# Designing a minibinder for the ascorbate-specific PTS system EIIA component

The target is the bacterial ascorbate-specific PTS system EIIA component.

Target sequence: MKLQSVDESLIQIDVEAENFEDAVRKSMEPLVAQEYVKPSYVEKILSIYRETGPYIVITTHIALPHADSEAGALKMGIGFTKLKHSVVSGNVANDPVKYLFPLSATDSTKHIQMLSKLAELLGNPSFVEGLDTVTSKEEFIALLTKYEGNEQHDA

Starting binder sequence: QKKKERREIFRKFFKHLLRPFRKSVKDDKLDEEVDEFFERVDEVETDEEFERLRKELIQFAQKIEKER

Modelled complex:
Amino acid sequence: MKLQSVDESLIQIDVEAENFEDAVRKSMEPLVAQEYVKPSYVEKILSIYRETGPYIVITTHIALPHADSEAGALKMGIGFTKLKHSVVSGNVANDPVKYLFPLSATDSTKHIQMLSKLAELLGNPSFVEGLDTVTSKEEFIALLTKYEGNEQHDA
Amino acid sequence: QKKKERREIFRKFFKHLLRPFRKSVKDDKLDEEVDEFFERVDEVETDEEFERLRKELIQFAQKIEKER
Repeated sequence: MKLQSVDESLIQIDVEAENFEDAVRKSMEPLVAQEYVKPSYVEKILSIYRETGPYIVITTHIALPHADSEAGALKMGIGFTKLKHSVVSGNVANDPVKYLFPLSATDSTKHIQMLSKLAELLGNPSFVEGLDTVTSKEEFIALLTKYEGNEQHDA
Repeated sequence: QKKKERREIFRKFFKHLLRPFRKSVKDDKLDEEVDEFFERVDEVETDEEFERLRKELIQFAQKIEKER
């Protein structure tokens, strides 16, 4: 099982961000540039964050920037952004955030499937530990390939 | 222990998936269905139960999209 939508152009390592909102914008920049999402999609994410809090911070150190497809999702895709220095989102249990997986899904079926596959990877502590060692796009792709091809059954 | 951690991550992700539906549905019956999904997310324990929940959530999402 693998993440079909991870595109090398959507991978960024050692990204500097001033704060969590800046980190979200920067994580989404490749998706906007490659027309996976409209700029309005990014603004919707930040609007929700300001109104309701760090809803996209799901588990320790990890954010999944996304919004409803109707906000401007154009193509299915998932990116990865490793920050140079972590940022505080306001989700005390999971802060600070260092890794962002920006997501674009064009319908709810694909969205649920994409998140389910990501949950499998992030539920593997060895994969999460591996994220800290990544220093290049190539190393991230190798890590992802290793853990998608070495998926634990029922483990 | 590893299965417990994996299940906890899945619960977090499913709850996250459900949040937009809670805000977008205005029908009392549909709102009750969303609440029932939240309850089930905390109750399921096996991979088979999670897969069934995933499929039902997809069906629910498709139903909501058609009604828009």

Every structure here, and every gain, loss or lack of change in binding, is a computational estimate rather than a measurement.

## The hydrophobic patch and its borders

True or false: p.Phe13Leu/p.His16Asn/p.Leu57Met/p.Arg68Asn makes the starting binder weaker. True, predicted binding falls. In this parent sequence, Phe13 lies on a hydrophobic patch formed by target Ile58, Leu64, Leu115, Leu118, Ala119 and Leu122, while binder His16 hydrogen-bonds to target Tyr55 and His66. Binder Leu57 rests on target Ile112, and binder Arg68 pairs with target Glu70. The candidate cannot be placed reliably, so its contacts are unknown.

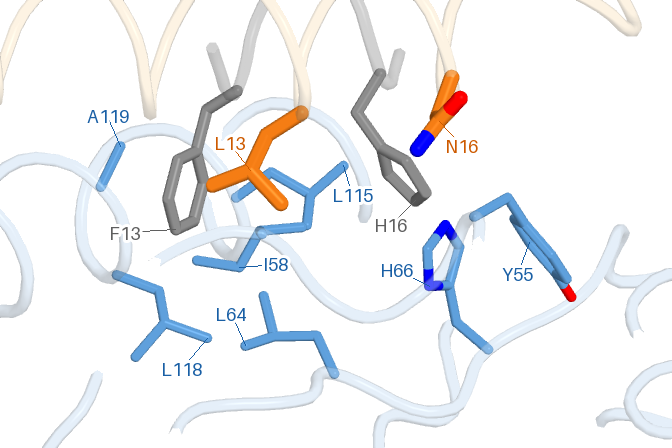
Binder p.Phe13Leu/p.His16Asn near target Tyr55, His66 and Leu115, with old side chains gray, new ones orange and target residues blue. Here and below, any dashes link polar atoms that lie close in one sampled model; only those that persist from model to model count as bonds in the text.

What is the net effect of p.Ile9Phe/p.Phe13Trp/p.Lys23Asp/p.Gln62Lys? A large predicted loss, with no dependable binding position. Binder Ile9 and Phe13 both sit against target Ala119 and Leu122, so enlarging them together may crowd the patch. The candidate also replaces Gln62, which hydrogen-bonds to target Thr109, and reverses the charge of Lys23, near target Thr52.

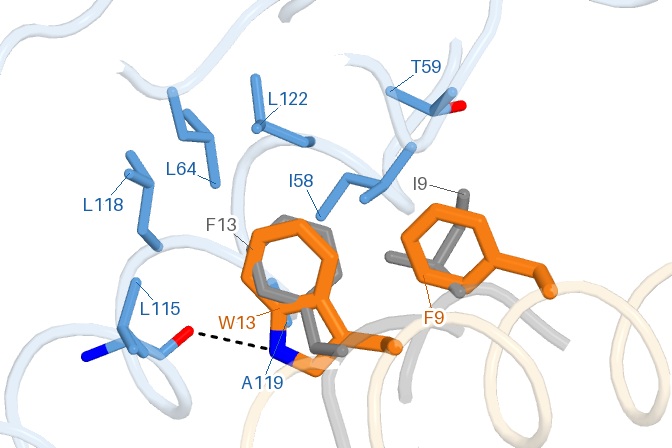
Binder p.Ile9Phe/p.Phe13Trp near target Thr59, Ala119 and Leu122.

Suppose p.Glu5Ala/p.Arg6Gln/p.Ala61Val is introduced: what happens to binding? It is predicted to decrease. The original residues only graze the target: Glu5 at its Pro125, Arg6 around its Glu120, and Ala61 at its Ser108 and Ile112. These faint contacts do not explain the loss, and the candidate's placement is uncertain.

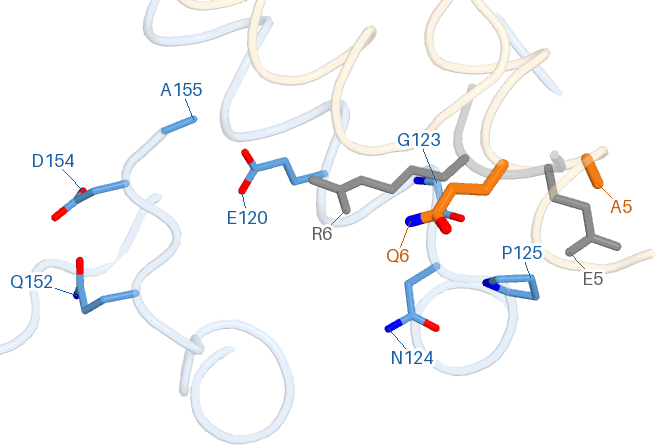
Binder p.Glu5Ala/p.Arg6Gln near target Glu120, Gly123 and Pro125.

Claim: p.Lys2Phe/p.Phe10Pro/p.Asp47Phe/p.Gln62Glu gives a better binder. Agree or disagree? Disagree; it is predicted to bind worse and has no trustworthy bound arrangement. Binder Phe10 normally leans on target Ala119 and Glu120, and a proline there could distort helix 1. Removing the like-charge pairing of binder Asp47 with target Asp154 does not rescue the combination, so the starting sequence remains the parent.

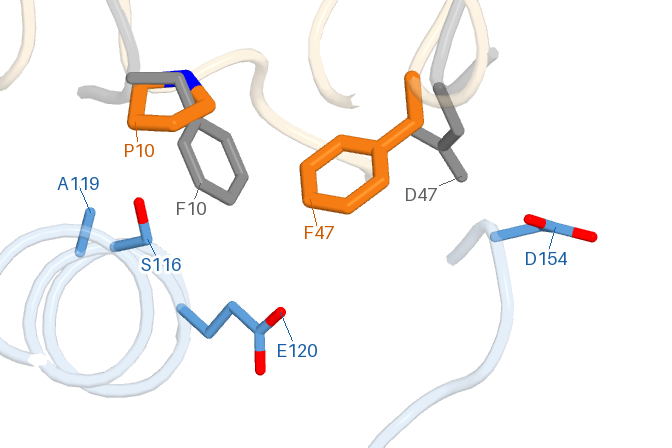
Binder p.Phe10Pro/p.Asp47Phe, overlaid on the parent's pose, near target Ala119, Glu120 and Asp154.

## The edges of the site

Does p.Lys2Arg/p.Pro20Arg/p.Phe21Tyr/p.Ser24Lys render the binder less effective? No, it is predicted to be more effective, and it becomes the parent sequence. Binder Pro20 only brushes target Asp68, whereas Arg20 forms a salt bridge with it and Lys24 comes close. Binder Tyr21 settles on target Ile112 as binder Leu57 leaves it, and Arg2 makes no lasting contact. Positive charge facing the acidic loop is a plausible contributor, as is removing a proline from helix 1.

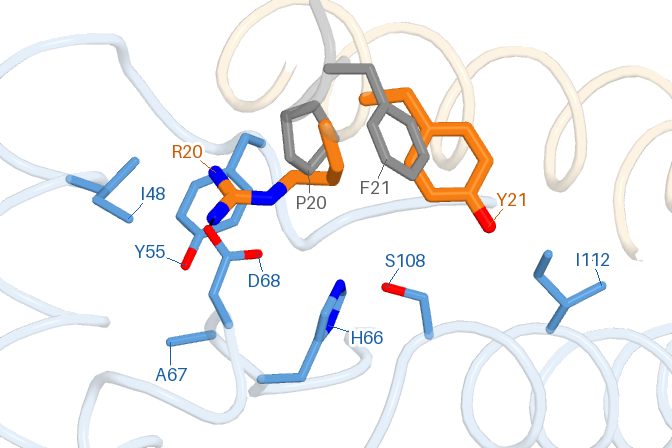
Binder p.Pro20Arg/p.Phe21Tyr near target Asp68, Ser108 and Ile112.

True or false: p.Glu5Arg/p.Arg6Ala/p.Arg54Glu weakens the binder. False, predicted binding strengthens, and all three substitutions are carried forward. Binder Arg5 lies against target Gly123 and Pro125, which Glu5 only skims. In helix 3, Glu54 hydrogen-bonds to target Ser116, where Arg54 makes little contact. These gains may outweigh the loss of the salt bridge that binder Arg6 makes to target Glu120 in the parent, and of some binder contacts with target Thr59.

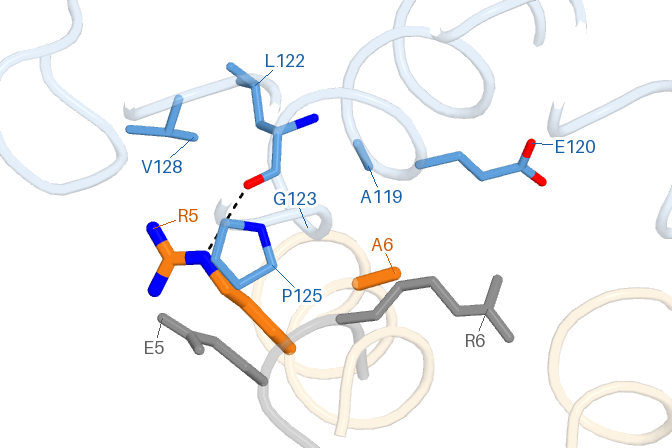
Binder p.Glu5Arg/p.Arg6Ala near target Glu120, Gly123 and Pro125.

How does binding change overall with p.Glu43Lys? There is essentially no predicted effect, and the parent is kept. Position 43 is in binder helix 2, where neither side chain makes sustained contact with the target, which probably explains why reversing its charge matters so little.

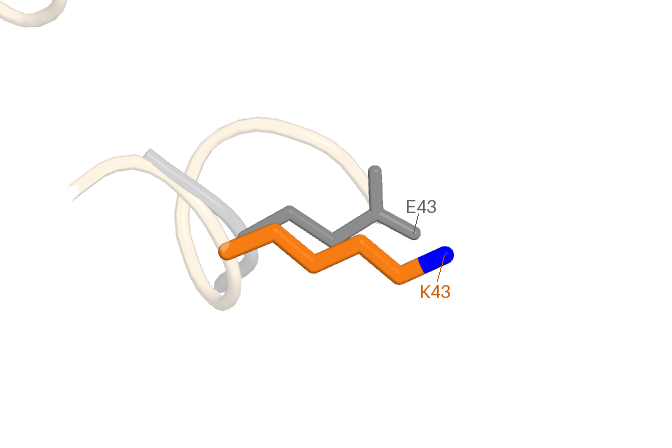
Binder p.Glu43Lys, with no target residue close enough to show.

If p.Arg2Tyr is introduced, what happens to binding? It is expected to stay about the same, so Arg2 remains. In the current parent, Arg2 touches target Asn124 and forms a salt bridge with target Asp154. Tyrosine loses that bridge but lies against both Asn124 and Pro125 of the target, apparently an even trade.

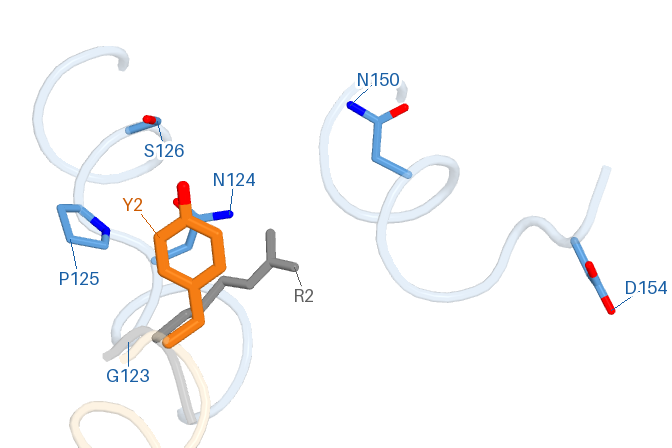
Binder p.Arg2Tyr near target Asn124, Pro125 and Asp154.

## The face of helices 1 and 3

Claim: p.Phe10Arg/p.Phe13Leu/p.Asp47Glu binds better than the parent sequence. Agree or disagree? Disagree; predicted binding is worse. Binder Leu13 still meets target Ile58, Leu64 and Leu115, but falls short of Leu118 and Ala119. Binder Arg10 gives up the phenylalanine's packing against target Ser116, Ala119 and Glu120, and position 47 stays clear of the target. Poorer coverage of the patch is a likely cause.

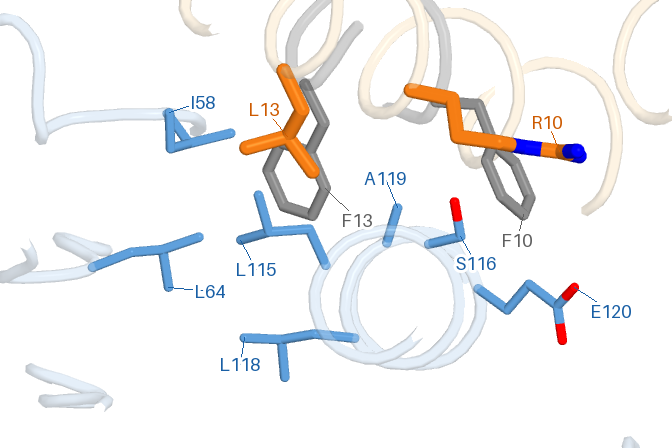
Binder p.Phe10Arg/p.Phe13Leu near target Ser116, Leu118 and Ala119.

Does p.Leu17Met/p.Arg20Trp/p.Gln62Asn/p.Glu65Trp make the binder less effective? Yes, far less effective in the prediction. Binder Met17 preserves the contacts with target Ile112 and Leu115. Binder Trp20 spreads from target Ile48 and Tyr55 to Asp68, but cannot form the salt bridge. The hydrogen bonds from binder positions 62 and 65 to target Thr109 and Ser108 also disappear. The extra aromatic contact seems unable to make up for the combined losses.

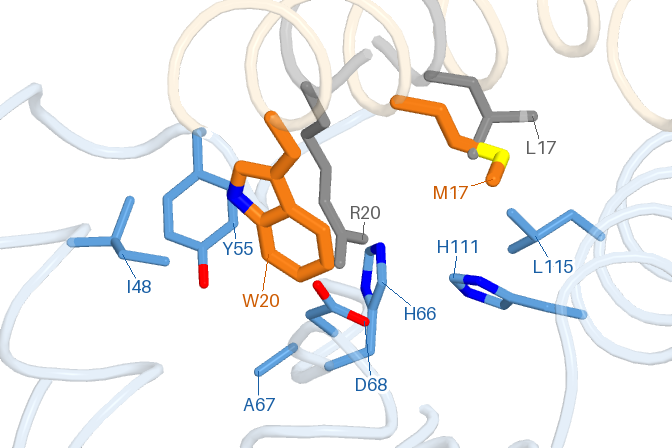
Binder p.Leu17Met/p.Arg20Trp near target Tyr55, Asp68 and Leu115.

True or false: p.Ala6Tyr/p.Arg20Ser/p.Ala61Thr/p.Glu65Asn produces a weaker binder. True, it is predicted to be much weaker. Binder Ser20 offers target Asp68 only a neutral hydrogen bond, and Asn65 no longer bonds to target Ser108. Binder Tyr6 takes over from Phe10 against target Ala119 and Glu120, while Thr61 adds packing at target Ser108 and Ile112. The missing charge at position 20 is again a suspect, though it is not isolated.

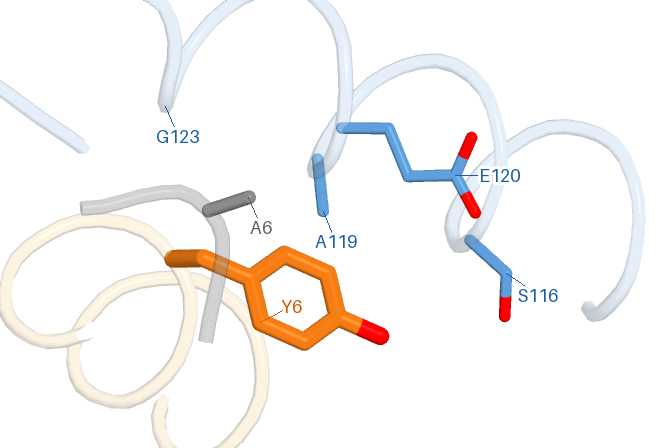
Binder p.Ala6Tyr near target Ala119, Glu120 and Gly123.

What is the net effect of p.Phe10Gly/p.Glu45Lys/p.Lys55Glu/p.Ile64Leu? A predicted gain, making this candidate the parent sequence. Binder Gly10 retains only a light touch on target Ala119, and binder Phe14 now meets target Ile112. The other substituted positions do not engage the target. Removing the ring might let helix 1 settle differently, but glycine generally destabilizes helices, and the contacts do not clearly explain the gain.

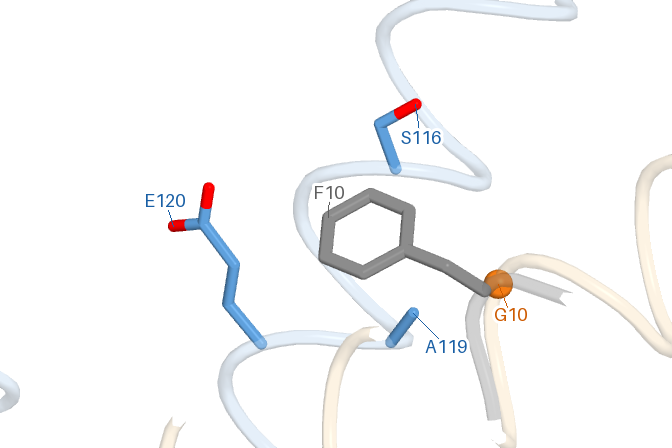
Binder p.Phe10Gly near target Ser116, Ala119 and Glu120.

## The central contacts and the polar rim

Suppose p.Phe13Leu is introduced alone: what happens to binding? Predicted binding decreases. The smaller side chain again fails to reach target Leu118 and Ala119. Nearby, binder His16 loses target Ile58 and binder Leu17 loses target Leu115. A new salt bridge from binder Lys24 to target Glu70 does not compensate, suggesting that the patch is best filled by phenylalanine's broad ring.

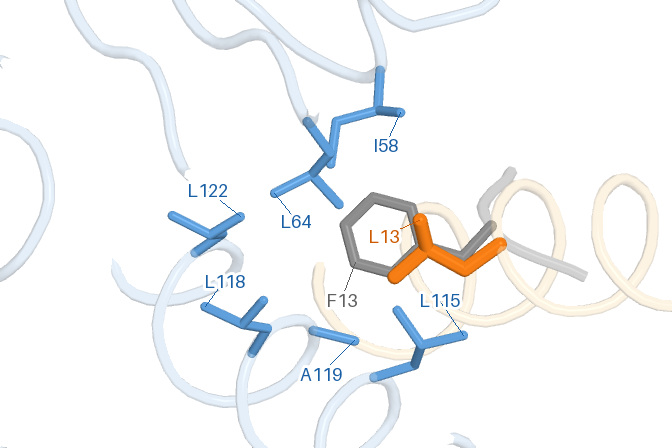
Binder p.Phe13Leu near target Leu64, Leu118 and Ala119.

Claim: p.Ala6Gln/p.Phe13Leu/p.His16Asn/p.Leu57Ile improves on the parent. Agree or disagree? Disagree; it is predicted to bind far worse. Binder Leu13 shows the same shortfall, and Asn16 holds on to target Tyr55 but loses Ile58 and His66. Binder Ile57 largely withdraws from target Ile112, while Gln6 contacts target Glu120 as alanine does. The drop exceeds that of p.Phe13Leu alone, so the other substitutions probably add to it.

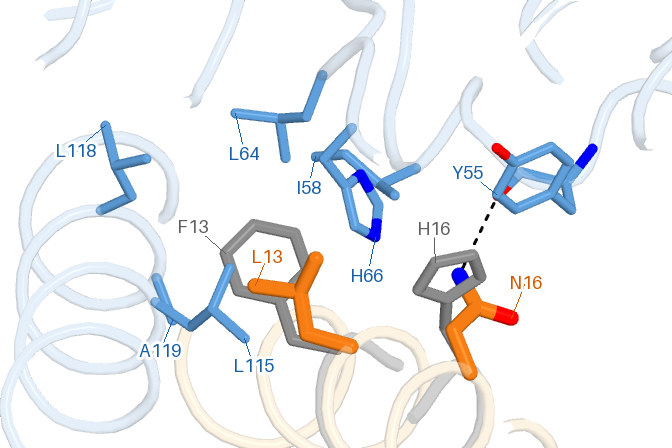
Binder p.Phe13Leu/p.His16Asn near target Tyr55, Ile58 and His66.

Does p.Arg20Met/p.Lys23Thr/p.Glu54Asp leave the binder less effective? Yes, the predicted loss is large. Uncharged binder Met20 cannot pair with target Asp68, and the shorter Asp54 no longer hydrogen-bonds to target Ser116. Binder Thr23 loses a faint contact with target Thr52, and binder Phe14 leaves target Ile112. Charge and reach both seem to matter, though their shares cannot be separated.

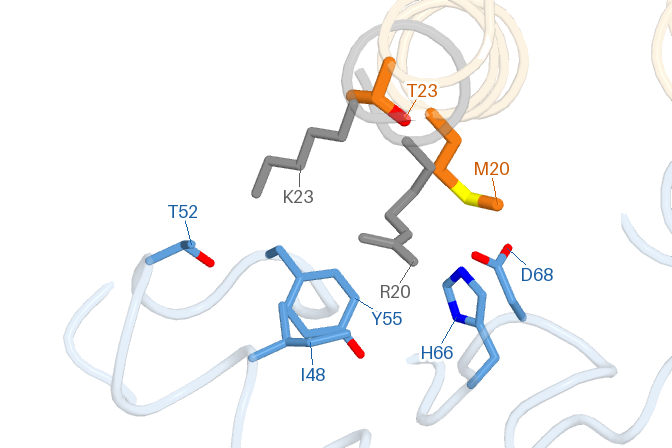
Binder p.Arg20Met/p.Lys23Thr near target Thr52, His66 and Asp68.

True or false: p.Glu65Met makes the binder weaker. False, it is predicted to be stronger, and Met65 is carried forward. Binder Glu65 hydrogen-bonds to the backbone and side chain of target Ser108, which methionine scarcely touches. Meanwhile, binder Lys24 gains a salt bridge with target Glu70. Removing a negative charge near target Asp107 and Glu70 may help. The earlier candidates with Trp65 or Asn65 also remove it, but both sacrifice Arg20, which could mask any benefit.

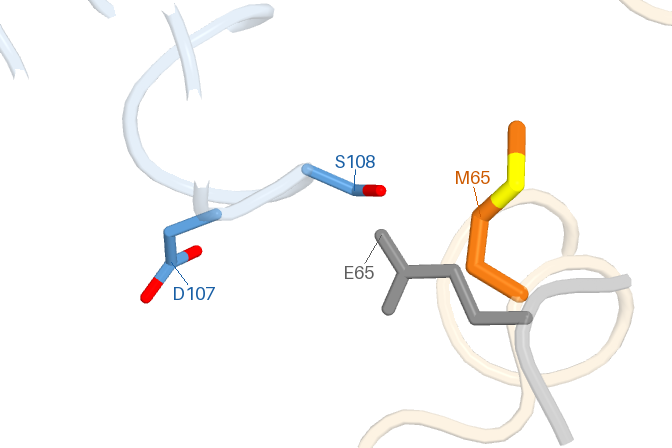
Binder p.Glu65Met near target Asp107 and Ser108.

What is the net effect of p.His16Asn alone? A predicted loss, so His16 stays. Binder Asn16 keeps the hydrogen bond to the backbone of target Tyr55, but loses the bond to target His66 and the packing against target Tyr55, Ile58 and His66. Binder Arg20 picks up a bond to that histidine without restoring predicted binding. This spot appears to suit a ring that can both pack and hydrogen-bond.

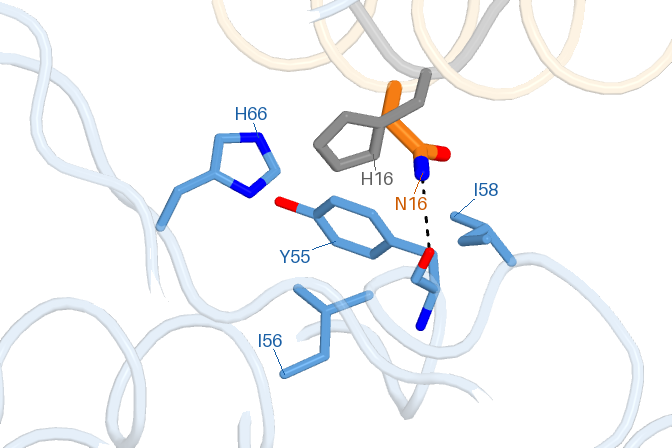
Binder p.His16Asn near target Tyr55, Ile58 and His66.

## The interface as a whole

The best design is the p.Glu65Met candidate, which includes the three earlier accepted sets of substitutions. It is predicted to bind far better than the starting binder, with a confidently modelled interface.

Final binder sequence: QRKKRAREIGRKFFKHLLRRYRKKVKDDKLDEEVDEFFERVDEVKTDEEFERLEEELIQFAQKLMKER

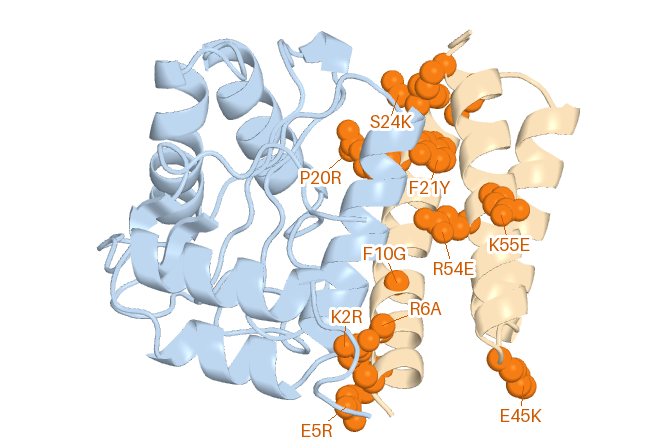
The final complex, with the target pale blue, the binder pale orange and side chains that differ from the start as orange spheres.

The predictions favor a central pair on binder helix 1: Phe13 covering the target's hydrophobic patch, and His16 packing and hydrogen-bonding at target Tyr55 and His66. These have the most direct support, since replacing either alone lowers predicted binding. Around them, nonpolar binder Ile9 covers target Ala119 and Leu122, binder Leu17 covers target Leu115, and binder Phe14, Leu57 and Ile58 gather on target Ile112.

At the rim, the predictions favor long, positive side chains at binder positions 20 and 24, facing target Asp68 and Glu70. They also favor binder Arg5 over target Gly123 and Pro125, and the hydrogen-bonding reach of binder Glu54 and Gln62 toward target Ser116 and Thr109, although these are only tested in combinations. Binder position 65 does better with methionine than glutamate, and binder Glu67 bonds to target Ser108 in the final model. Binder positions 6 and 10 can be small, while 2 and 43 tolerate the changes tested singly.

The predictions argue against leucine at binder position 13 and asparagine at 16. Less conclusively, they disfavor removing the charge at 20, enlarging 9 and 13 together, placing proline at 10, or shortening the side chains at 54 and 62.